# Mutating an antibody Fv against ketohydroxyglutarate aldolase

The target is ketohydroxyglutarate aldolase from Actinomycetes.

Target sequence: MTSPGERPVGWIVTVDEERTARLDEVVAELQAAGLRVNRVLTSLGMVHGRATEEQLEALRSVDGVVSVDREQEHRISPPDAEVQ

Starting antibody, numbered sequentially along each chain: VH: QVQLPESGPRLVKPSETLSLTCSVSGESITSSNYLWTWIRQHPGKGLEWIGNIFYNGKTSYSPSLKTRLTISIDTSKNQFYLRLNSATAADTAVYYCARIHFGFGPSGGYVYYIDVWGQGTTVTVSS VL: DIVMTQSPLSLPVTPGEPASISCRSSQSALNIIQEEDRDWYLQKPGQSPQLLIYLESNRASGVPDRFSGSGSGTYFTLKISRVEAEDVGVYYCMQTVHDRLTFGQGTKVEIK

The predicted pose of the binder on its target:
Amino acid sequence: MTSPGERPVGWIVTVDEERTARLDEVVAELQAAGLRVNRVLTSLGMVHGRATEEQLEALRSVDGVVSVDREQEHRISPPDAEVQ
Amino acid sequence: QVQLPESGPRLVKPSETLSLTCSVSGESITSSNYLWTWIRQHPGKGLEWIGNIFYNGKTSYSPSLKTRLTISIDTSKNQFYLRLNSATAADTAVYYCARIHFGFGPSGGYVYYIDVWGQGTTVTVSS
Amino acid sequence: DIVMTQSPLSLPVTPGEPASISCRSSQSALNIIQEEDRDWYLQKPGQSPQLLIYLESNRASGVPDRFSGSGSGTYFTLKISRVEAEDVGVYYCMQTVHDRLTFGQGTKVEIK
Repeated sequence: MTSPGERPVGWIVTVDEERTARLDEVVAELQAAGLRVNRVLTSLGMVHGRATEEQLEALRSVDGVVSVDREQEHRISPPDAEVQ
Repeated sequence: QVQLPESGPRLVKPSETLSLTCSVSGESITSSNYLWTWIRQHPGKGLEWIGNIFYNGKTSYSPSLKTRLTISIDTSKNQFYLRLNSATAADTAVYYCARIHFGFGPSGGYVYYIDVWGQGTTVTVSS
Repeated sequence: DIVMTQSPLSLPVTPGEPASISCRSSQSALNIIQEEDRDWYLQKPGQSPQLLIYLESNRASGVPDRFSGSGSGTYFTLKISRVEAEDVGVYYCMQTVHDRLTFGQGTKVEIK
């Protein structure tokens, strides 16, 4: 159940090397935990998506998840990212 | 400003290991929105992706190079590395390190593009 | 594996005239949740490549509005409405599937 009124933010979920061969199973569990998946970085074993801050512990609790990193919000256009 | 100078030997003998360093300056290599990548360009030819590394050490490699390839990272030195074993003349190229920006873009869609390139270093594999 | 086919490979142009470069992917972008993974890069003579267009149609910062991009299905296009002398170089399309990057062969644009 998604908390009403909470703004989703970006997360990068890193998956254990042993689970990378069955990354689709981990992705399904992340989705069940509330992650709105945008992209699966299959070879890296990473999943990018959106969830609220309240969902963070549920994401971390998925079997095979090593870490969940919060995406930084960028305040400049992509080509100018070399100077901040 | 962010800069990505490449360094390493310009001449490599066949069967030896091609080793390059990318020194990231102007920004920390540990940002969660960047992948660090190696790309090469053979003489008179186009760009070829070699592989990526995330600051936590996770890698992805081009299938054609995977059996000879190691990319590694040292966050304390703000550097990442290319190691290509058993070099042949076919590995002669300009080698670029580069930065991939990934995440959510201004319109809310997913972005995944190379936003910073090194100046490139020429490596020749020859006797 | 993706094969990216650029056309044309060589494009002599007259300044002030339009130019168009196309790129075709051997793999449908529809096997990716977002079809917006398509970029264009320009490598000017003696320089490293630089980003022109990301997500098929978004100009990178500082890129003149004479450059535009579009795409549909396996096919995407870069257009220059009025070519200028500073636009010479090799243009590369790029598509990402998951975390792999595949470049086209390049299109050399030069003043005829």

Every structure and every effect on binding here is computed by a model that predicts and assesses the interface, rather than measured.

## 1. Heavy phenylalanine 102 to valine

Heavy Phe102, in CDR-H3, rests against target Ile12, Leu41 and Met46. For binding to the target, the mutation is predicted to be harmful.

Valine meets target His48 instead, the antibody shifts, and hydrogen bonds to target Asp69 and Thr14 disappear. Valine is probably too short to cover this hydrophobic patch.

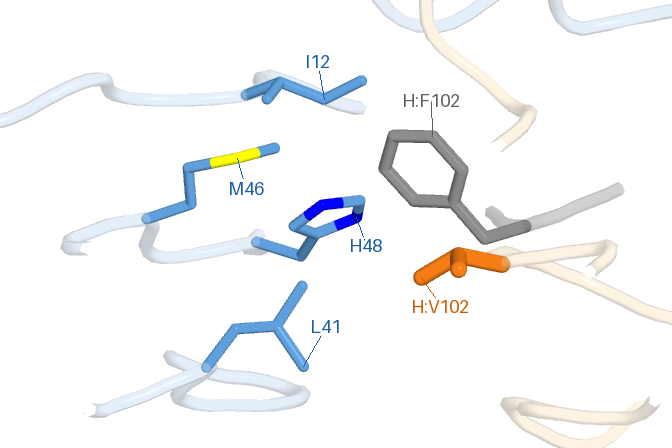
Heavy phenylalanine 102 (gray) to valine (orange), with target Ile12, Leu41, Met46 and His48 (blue). Only one of the repeated predictions is pictured each time, with dashes for its possible hydrogen bonds; the text follows the consensus of the predictions, so the two can differ.

## 2. Heavy phenylalanine 102 to arginine

Arginine now replaces the same ring on the hydrophobic patch. Our model estimates that this greatly diminishes binding.

Arginine forms a salt bridge with target Glu71, but the antibody moves and loses hydrogen bonds to target Asp69, Arg70 and Gln72. A charge pair seems a poor exchange for nonpolar packing here.

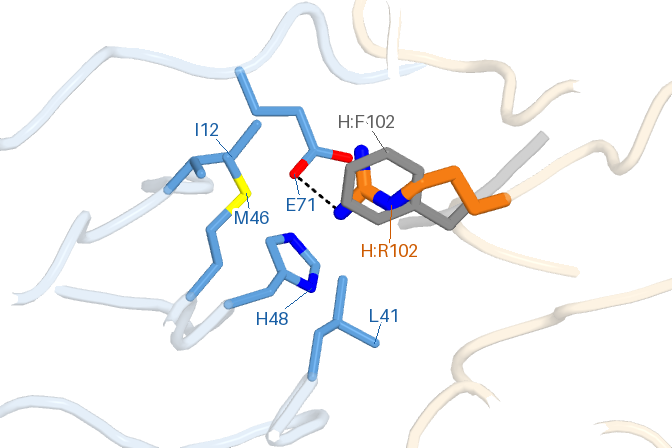
Heavy phenylalanine 102 to arginine, with target Ile12, Leu41, Met46 and Glu71.

## 3. Heavy serine 60 to threonine, phenylalanine 104 to asparagine and tyrosine 112 to isoleucine

Heavy Ser60, in CDR-H2, touches target Ser43 and Leu44. In CDR-H3, Phe104 nestles among target Gly10, Asn38, His48, Gly49 and Arg50, while Tyr112 lies against target Arg39. For this mutant, predicted binding is much lower.

Heavy Asn104 hydrogen-bonds to target Arg50 but gives up the ring's broad packing. Heavy Ile112 only grazes target Arg39, and heavy Thr60 leaves target Leu44. Losing the rings is a plausible cause, though no mutation is tested alone.

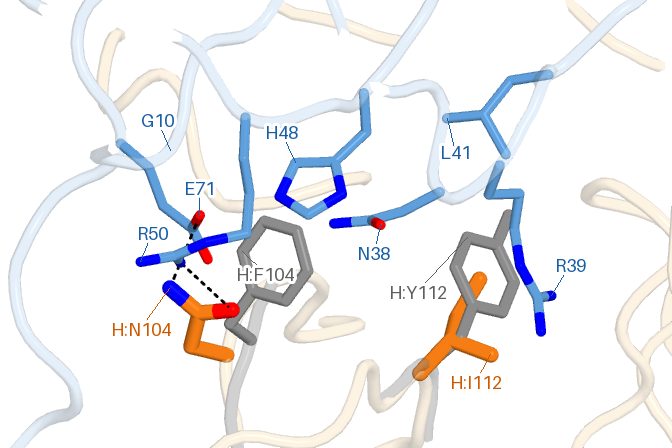
Heavy phenylalanine 104 to asparagine and tyrosine 112 to isoleucine, with target Asn38, Arg39, His48 and Arg50.

## 4. Light tyrosine 54 to phenylalanine

Light Tyr54 is a framework residue with no consistent target contact. The mutant, modelled in complex with the target, is seemingly no different as a binder.

Phenylalanine also stays clear, suggesting that the hydroxyl matters little. Tyrosine is retained.

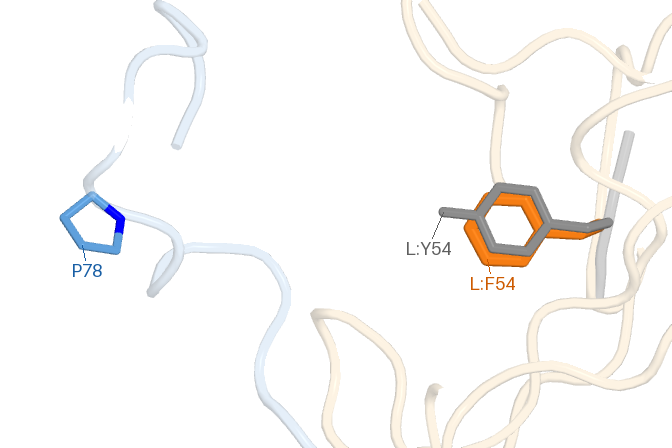
Light tyrosine 54 to phenylalanine, with target Pro78.

## 5. Heavy glycine 103 to serine

Heavy Gly103, in CDR-H3, brushes target His48 and Glu71. Binding-wise, the serine mutant is predicted to be impaired.

Serine merely skims target Glu71, while heavy Phe102 loses target Leu41 and heavy Phe104 loses target His48. Glycine may permit a loop shape that seats both neighbouring rings.

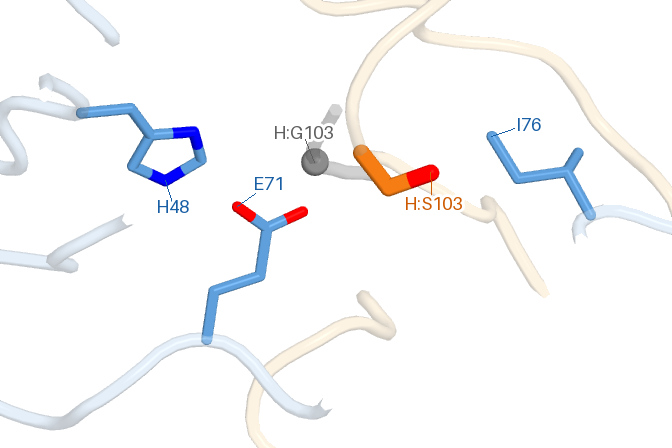
Heavy glycine 103 to serine, with target His48, Glu71 and Ile76.

## 6. Heavy phenylalanine 54 to leucine

Heavy Phe54, in CDR-H2, leans on target Met46. Evaluated computationally, the mutation hurts binding.

Leucine still reaches that methionine, but the antibody shifts and loses hydrogen bonds to target Asp69, Arg70 and Gln72. The ring may help set the docking angle. The starting antibody remains the running best.

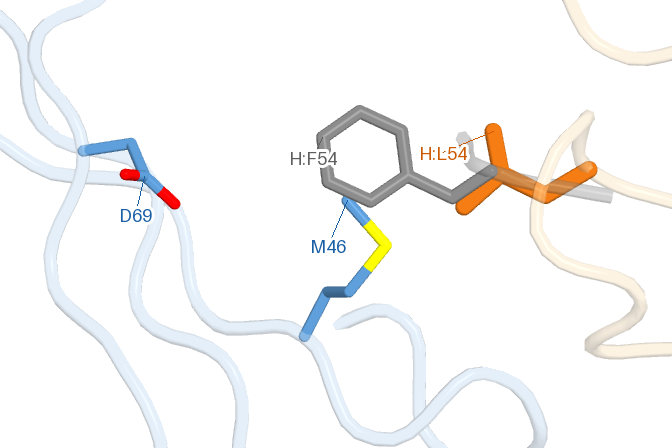
Heavy phenylalanine 54 to leucine, with target Met46 and Asp69.

## 7. Heavy lysine 58 to arginine, heavy phenylalanine 102 to methionine and light threonine 96 to serine

Heavy Lys58, in CDR-H2, touches target Thr14 and Leu44 and hydrogen-bonds to the target's Val15 backbone. Heavy Phe102 covers the hydrophobic patch, and light Thr96, in CDR-L3, hardly reaches target Arg39. For binding to the target, the combination is predicted to be beneficial, and it becomes the running best.

In a shifted pose, heavy Arg58 hydrogen-bonds to the backbones of target Val15 and Leu44, and light Ser96 to target Arg39. Heavy Met102 makes only glancing contacts. The new bonds may outweigh those lost to target Asp69 and Thr14, but no single mutation can take the credit.

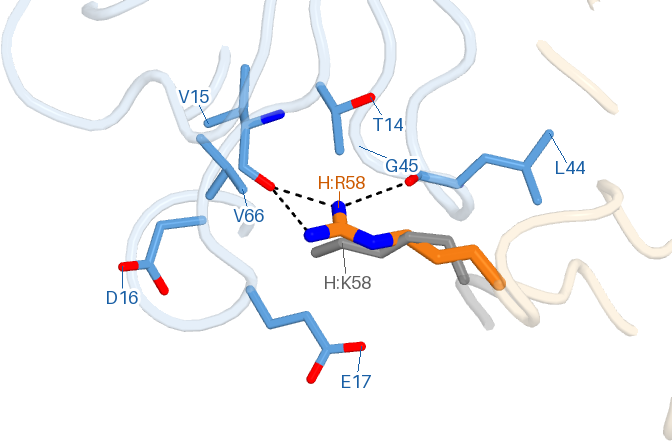
Heavy lysine 58 to arginine, with target Thr14, Val15, Glu17 and Leu44.

## 8. Heavy serine 32 to asparagine

Heavy Ser32, in CDR-H1, now hydrogen-bonds to the backbone of target Gln72. Our model estimates that asparagine boosts binding, so it joins the running best.

Asparagine fits against target Ile12 and Gln72 and hydrogen-bonds to the target's Arg70 backbone. The longer side chain probably adds packing while still satisfying exposed backbone groups.

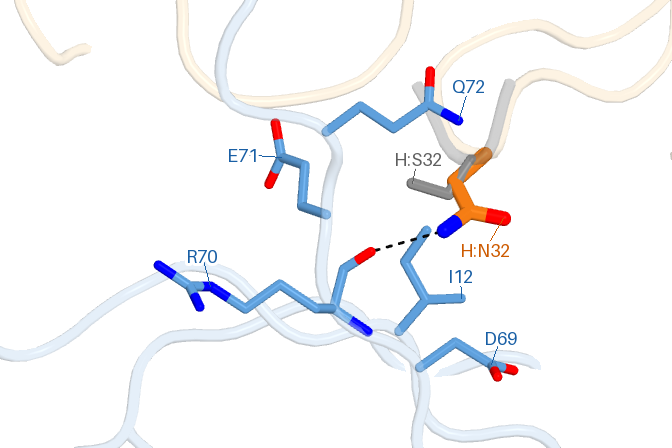
Heavy serine 32 to asparagine, with target Ile12, Arg70 and Gln72.

## 9. Heavy tyrosine 112 to phenylalanine

In the running best, heavy Tyr112 lies against target Arg39 and Leu41. For this mutant, predicted binding is higher, and the mutation is carried forward.

Phenylalanine keeps only the arginine contact, while light Asp99 gains a hydrogen bond to target Ser43. The hydroxyl appears dispensable, although the local contacts do not explain the gain.

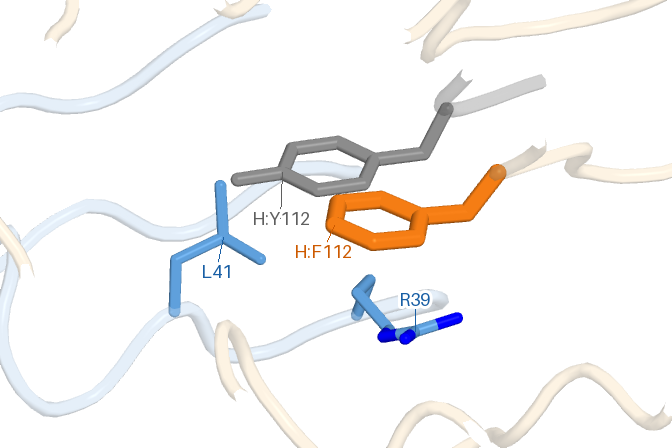
Heavy tyrosine 112 to phenylalanine, with target Arg39 and Leu41.

## 10. Heavy glycine 26 to isoleucine

Heavy Gly26, in CDR-H1, makes no lasting contact with the target. Modelled in the complex, the mutant seems to bind much like the running best.

Isoleucine finds no partner either, probably because it lies outside the interface. Glycine stays.

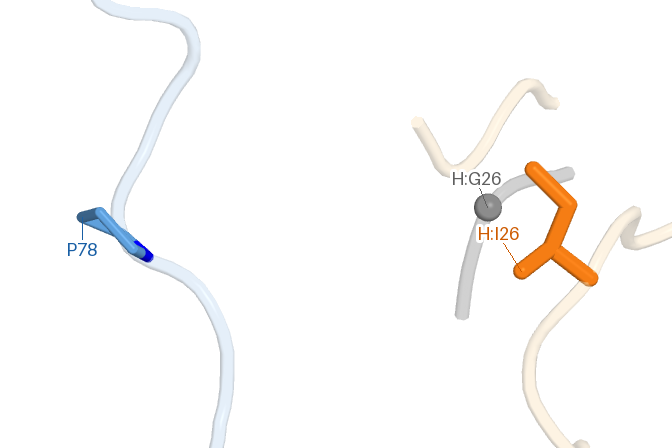
Heavy glycine 26 to isoleucine, with target Pro78.

## 11. Heavy glutamate 27 to glycine

Heavy Glu27, next along CDR-H1, only brushes target Ile76. Binding-wise, the mutant is predicted to be essentially unchanged.

Glycine loses that faint contact, which apparently contributes little. The mutation is not kept.

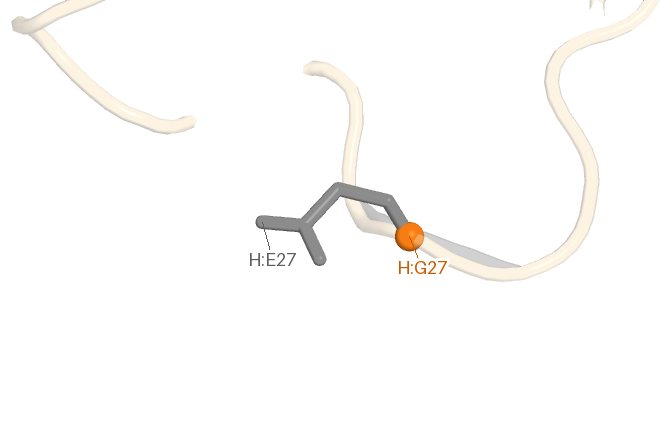
Heavy glutamate 27 to glycine, with the old antibody overlaid on the new pose and no target residue near enough to draw.

## 12. Heavy serine 60 to methionine, light isoleucine 33 to leucine and light aspartate 99 to glycine

Heavy Ser60 now grazes target Ser43 and Leu44, and light Ile33, in CDR-L1, skims the area around target Val37. Light Asp99, in CDR-L3, sits against the target's Leu41 to Leu44 stretch, hydrogen-bonding to its backbone and its Ser43 side chain. In the computed evaluation, this combination hurts binding badly.

Heavy Met60 and light Leu33 make closer contacts, but light Gly99 retains almost none, and light Ser96 and His98 lose hydrogen bonds to target Arg39. Removing the aspartate is the likeliest cause, though this mutant does not isolate it.

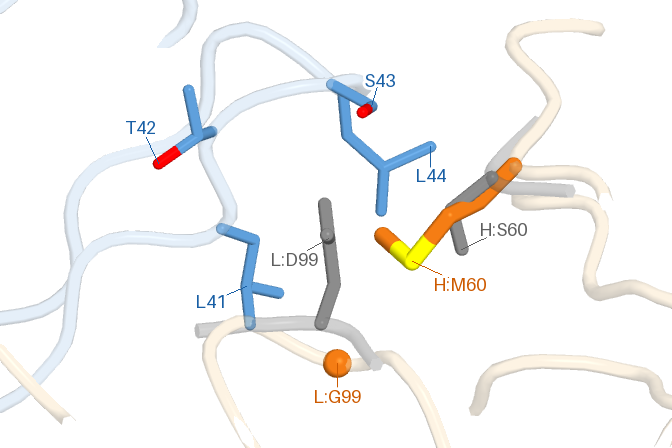
Light aspartate 99 to glycine and heavy serine 60 to methionine, with target Leu41, Thr42, Ser43 and Leu44.

## 13. Heavy tyrosine 34 to leucine, arginine 58 to leucine and phenylalanine 112 to glutamate

Heavy Tyr34, in CDR-H1, scarcely meets target His74. Heavy Arg58 holds its backbone bonds and now a salt bridge with target Glu17, while heavy Phe112 rests on target Arg39. For binding to the target, these mutations are predicted to be very harmful.

Heavy Leu34 loses contact, and heavy Leu58 touches target Leu44 and Met46 without any polar bonds. Heavy Glu112 forms a salt bridge with target Arg39, which apparently cannot offset the combined losses.

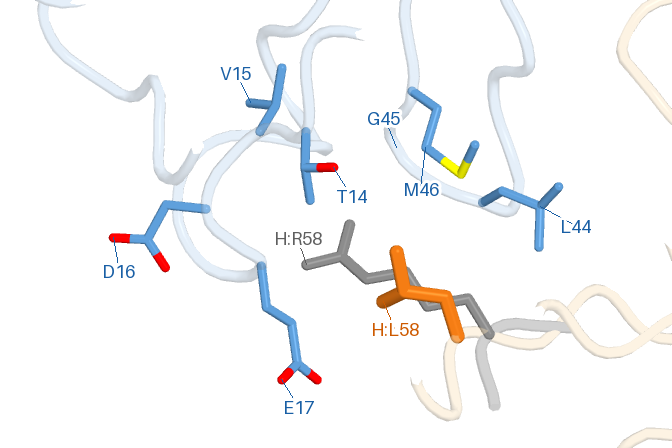
Heavy arginine 58 to leucine, with target Val15, Glu17, Leu44 and Met46.

## 14. Heavy arginine 58 to histidine

Heavy Arg58, which links target Val15, Glu17 and Leu44, now changes alone. For this mutant, predicted binding is lower.

Histidine keeps its packing and backbone bond at target Leu44 but loses the other partners, and heavy Asn32 loses hydrogen bonds too. Arginine's reach and positive charge probably both matter.

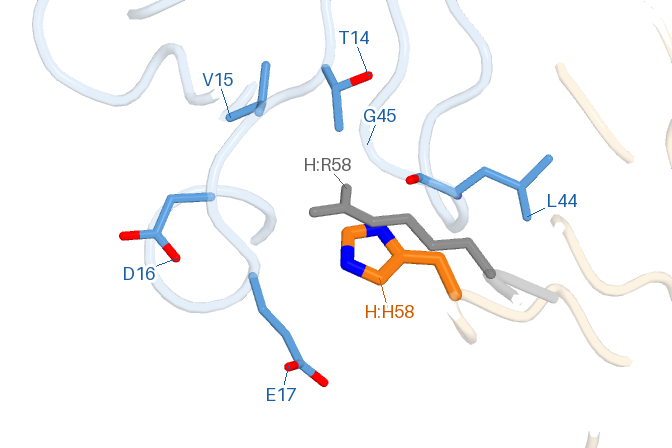
Heavy arginine 58 to histidine, with target Val15, Glu17 and Leu44.

## 15. Light aspartate 99 to histidine

Light Asp99 hydrogen-bonds to the backbone of target Thr42, Ser43 and Leu44. Modelled with the target, the histidine mutant is seemingly a far weaker binder.

Histidine still packs there and bonds to target Ser43, but its only backbone partner is target Leu44. The antibody shifts, and heavy Phe112 and light Ser96 release target Arg39. A compact carboxylate likely suits this loop's backbone amides better than a ring does.

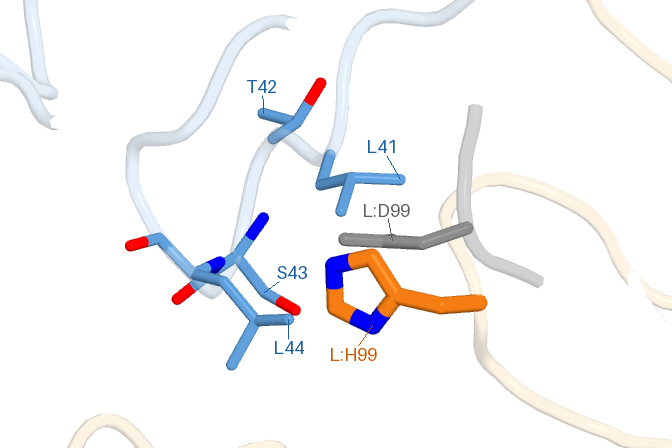
Light aspartate 99 to histidine, with target Leu41, Thr42, Ser43 and Leu44.

## 16. Heavy methionine 102 to leucine

In the running best, heavy Met102 contacts target Leu41 and His48. Binding-wise, the mutant is predicted to be about the same, so methionine stays.

Leucine keeps only the histidine contact. Its similar size and nonpolar character may make it an adequate substitute.

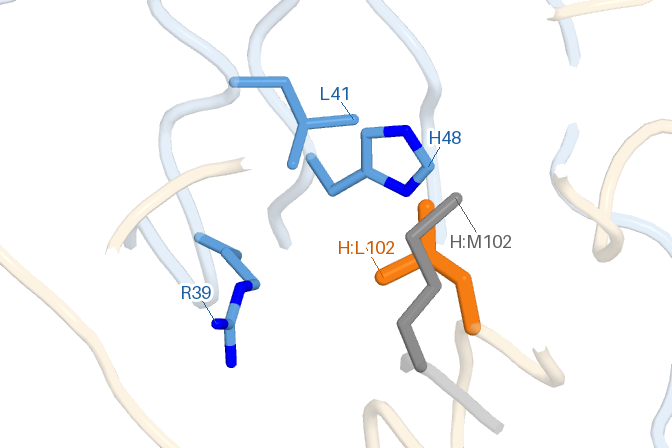
Heavy methionine 102 to leucine, with target Arg39, Leu41 and His48.

## The overall best and what the target wants

The overall best is mutant 9, predicted to bind far better than the start, with a confidently modelled interface. It carries heavy Asn32, Arg58, Met102 and Phe112, plus light Ser96.

Final sequence: VH: QVQLPESGPRLVKPSETLSLTCSVSGESITSNNYLWTWIRQHPGKGLEWIGNIFYNGRTSYSPSLKTRLTISIDTSKNQFYLRLNSATAADTAVYYCARIHMGFGPSGGYVFYIDVWGQGTTVTVSS VL: DIVMTQSPLSLPVTPGEPASISCRSSQSALNIIQEEDRDWYLQKPGQSPQLLIYLESNRASGVPDRFSGSGSGTYFTLKISRVEAEDVGVYYCMQSVHDRLTFGQGTKVEIK

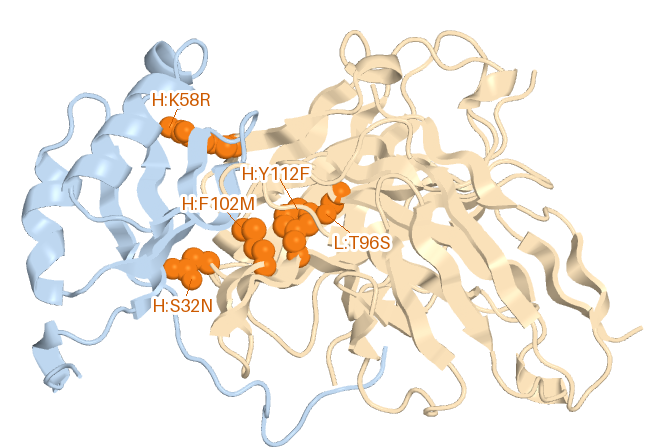
The final complex, with the target pale blue, the antibody pale orange and mutated side chains as orange spheres.

The predictions favor polar side chains that engage the target's backbone: aspartate at light 99 for target Thr42 to Leu44, asparagine at heavy 32 for target Arg70 and Gln72, and arginine at heavy 58, which also pairs with target Glu17.

They also favor nonpolar packing, with phenylalanine at heavy 54 on target Met46, phenylalanine at heavy 112 on target Arg39, and a sizeable hydrophobic residue such as methionine or leucine at heavy 102. Heavy Phe104 and light Ser96 look useful, though they are varied only in combinations.

The predictions argue against valine or arginine at heavy 102, serine in place of heavy Gly103, and replacing light Asp99 or heavy Arg58. New salt bridges do not rescue mutants that give up established contacts, and the mutations at peripheral heavy 26, heavy 27 and light 54 leave predicted binding about the same.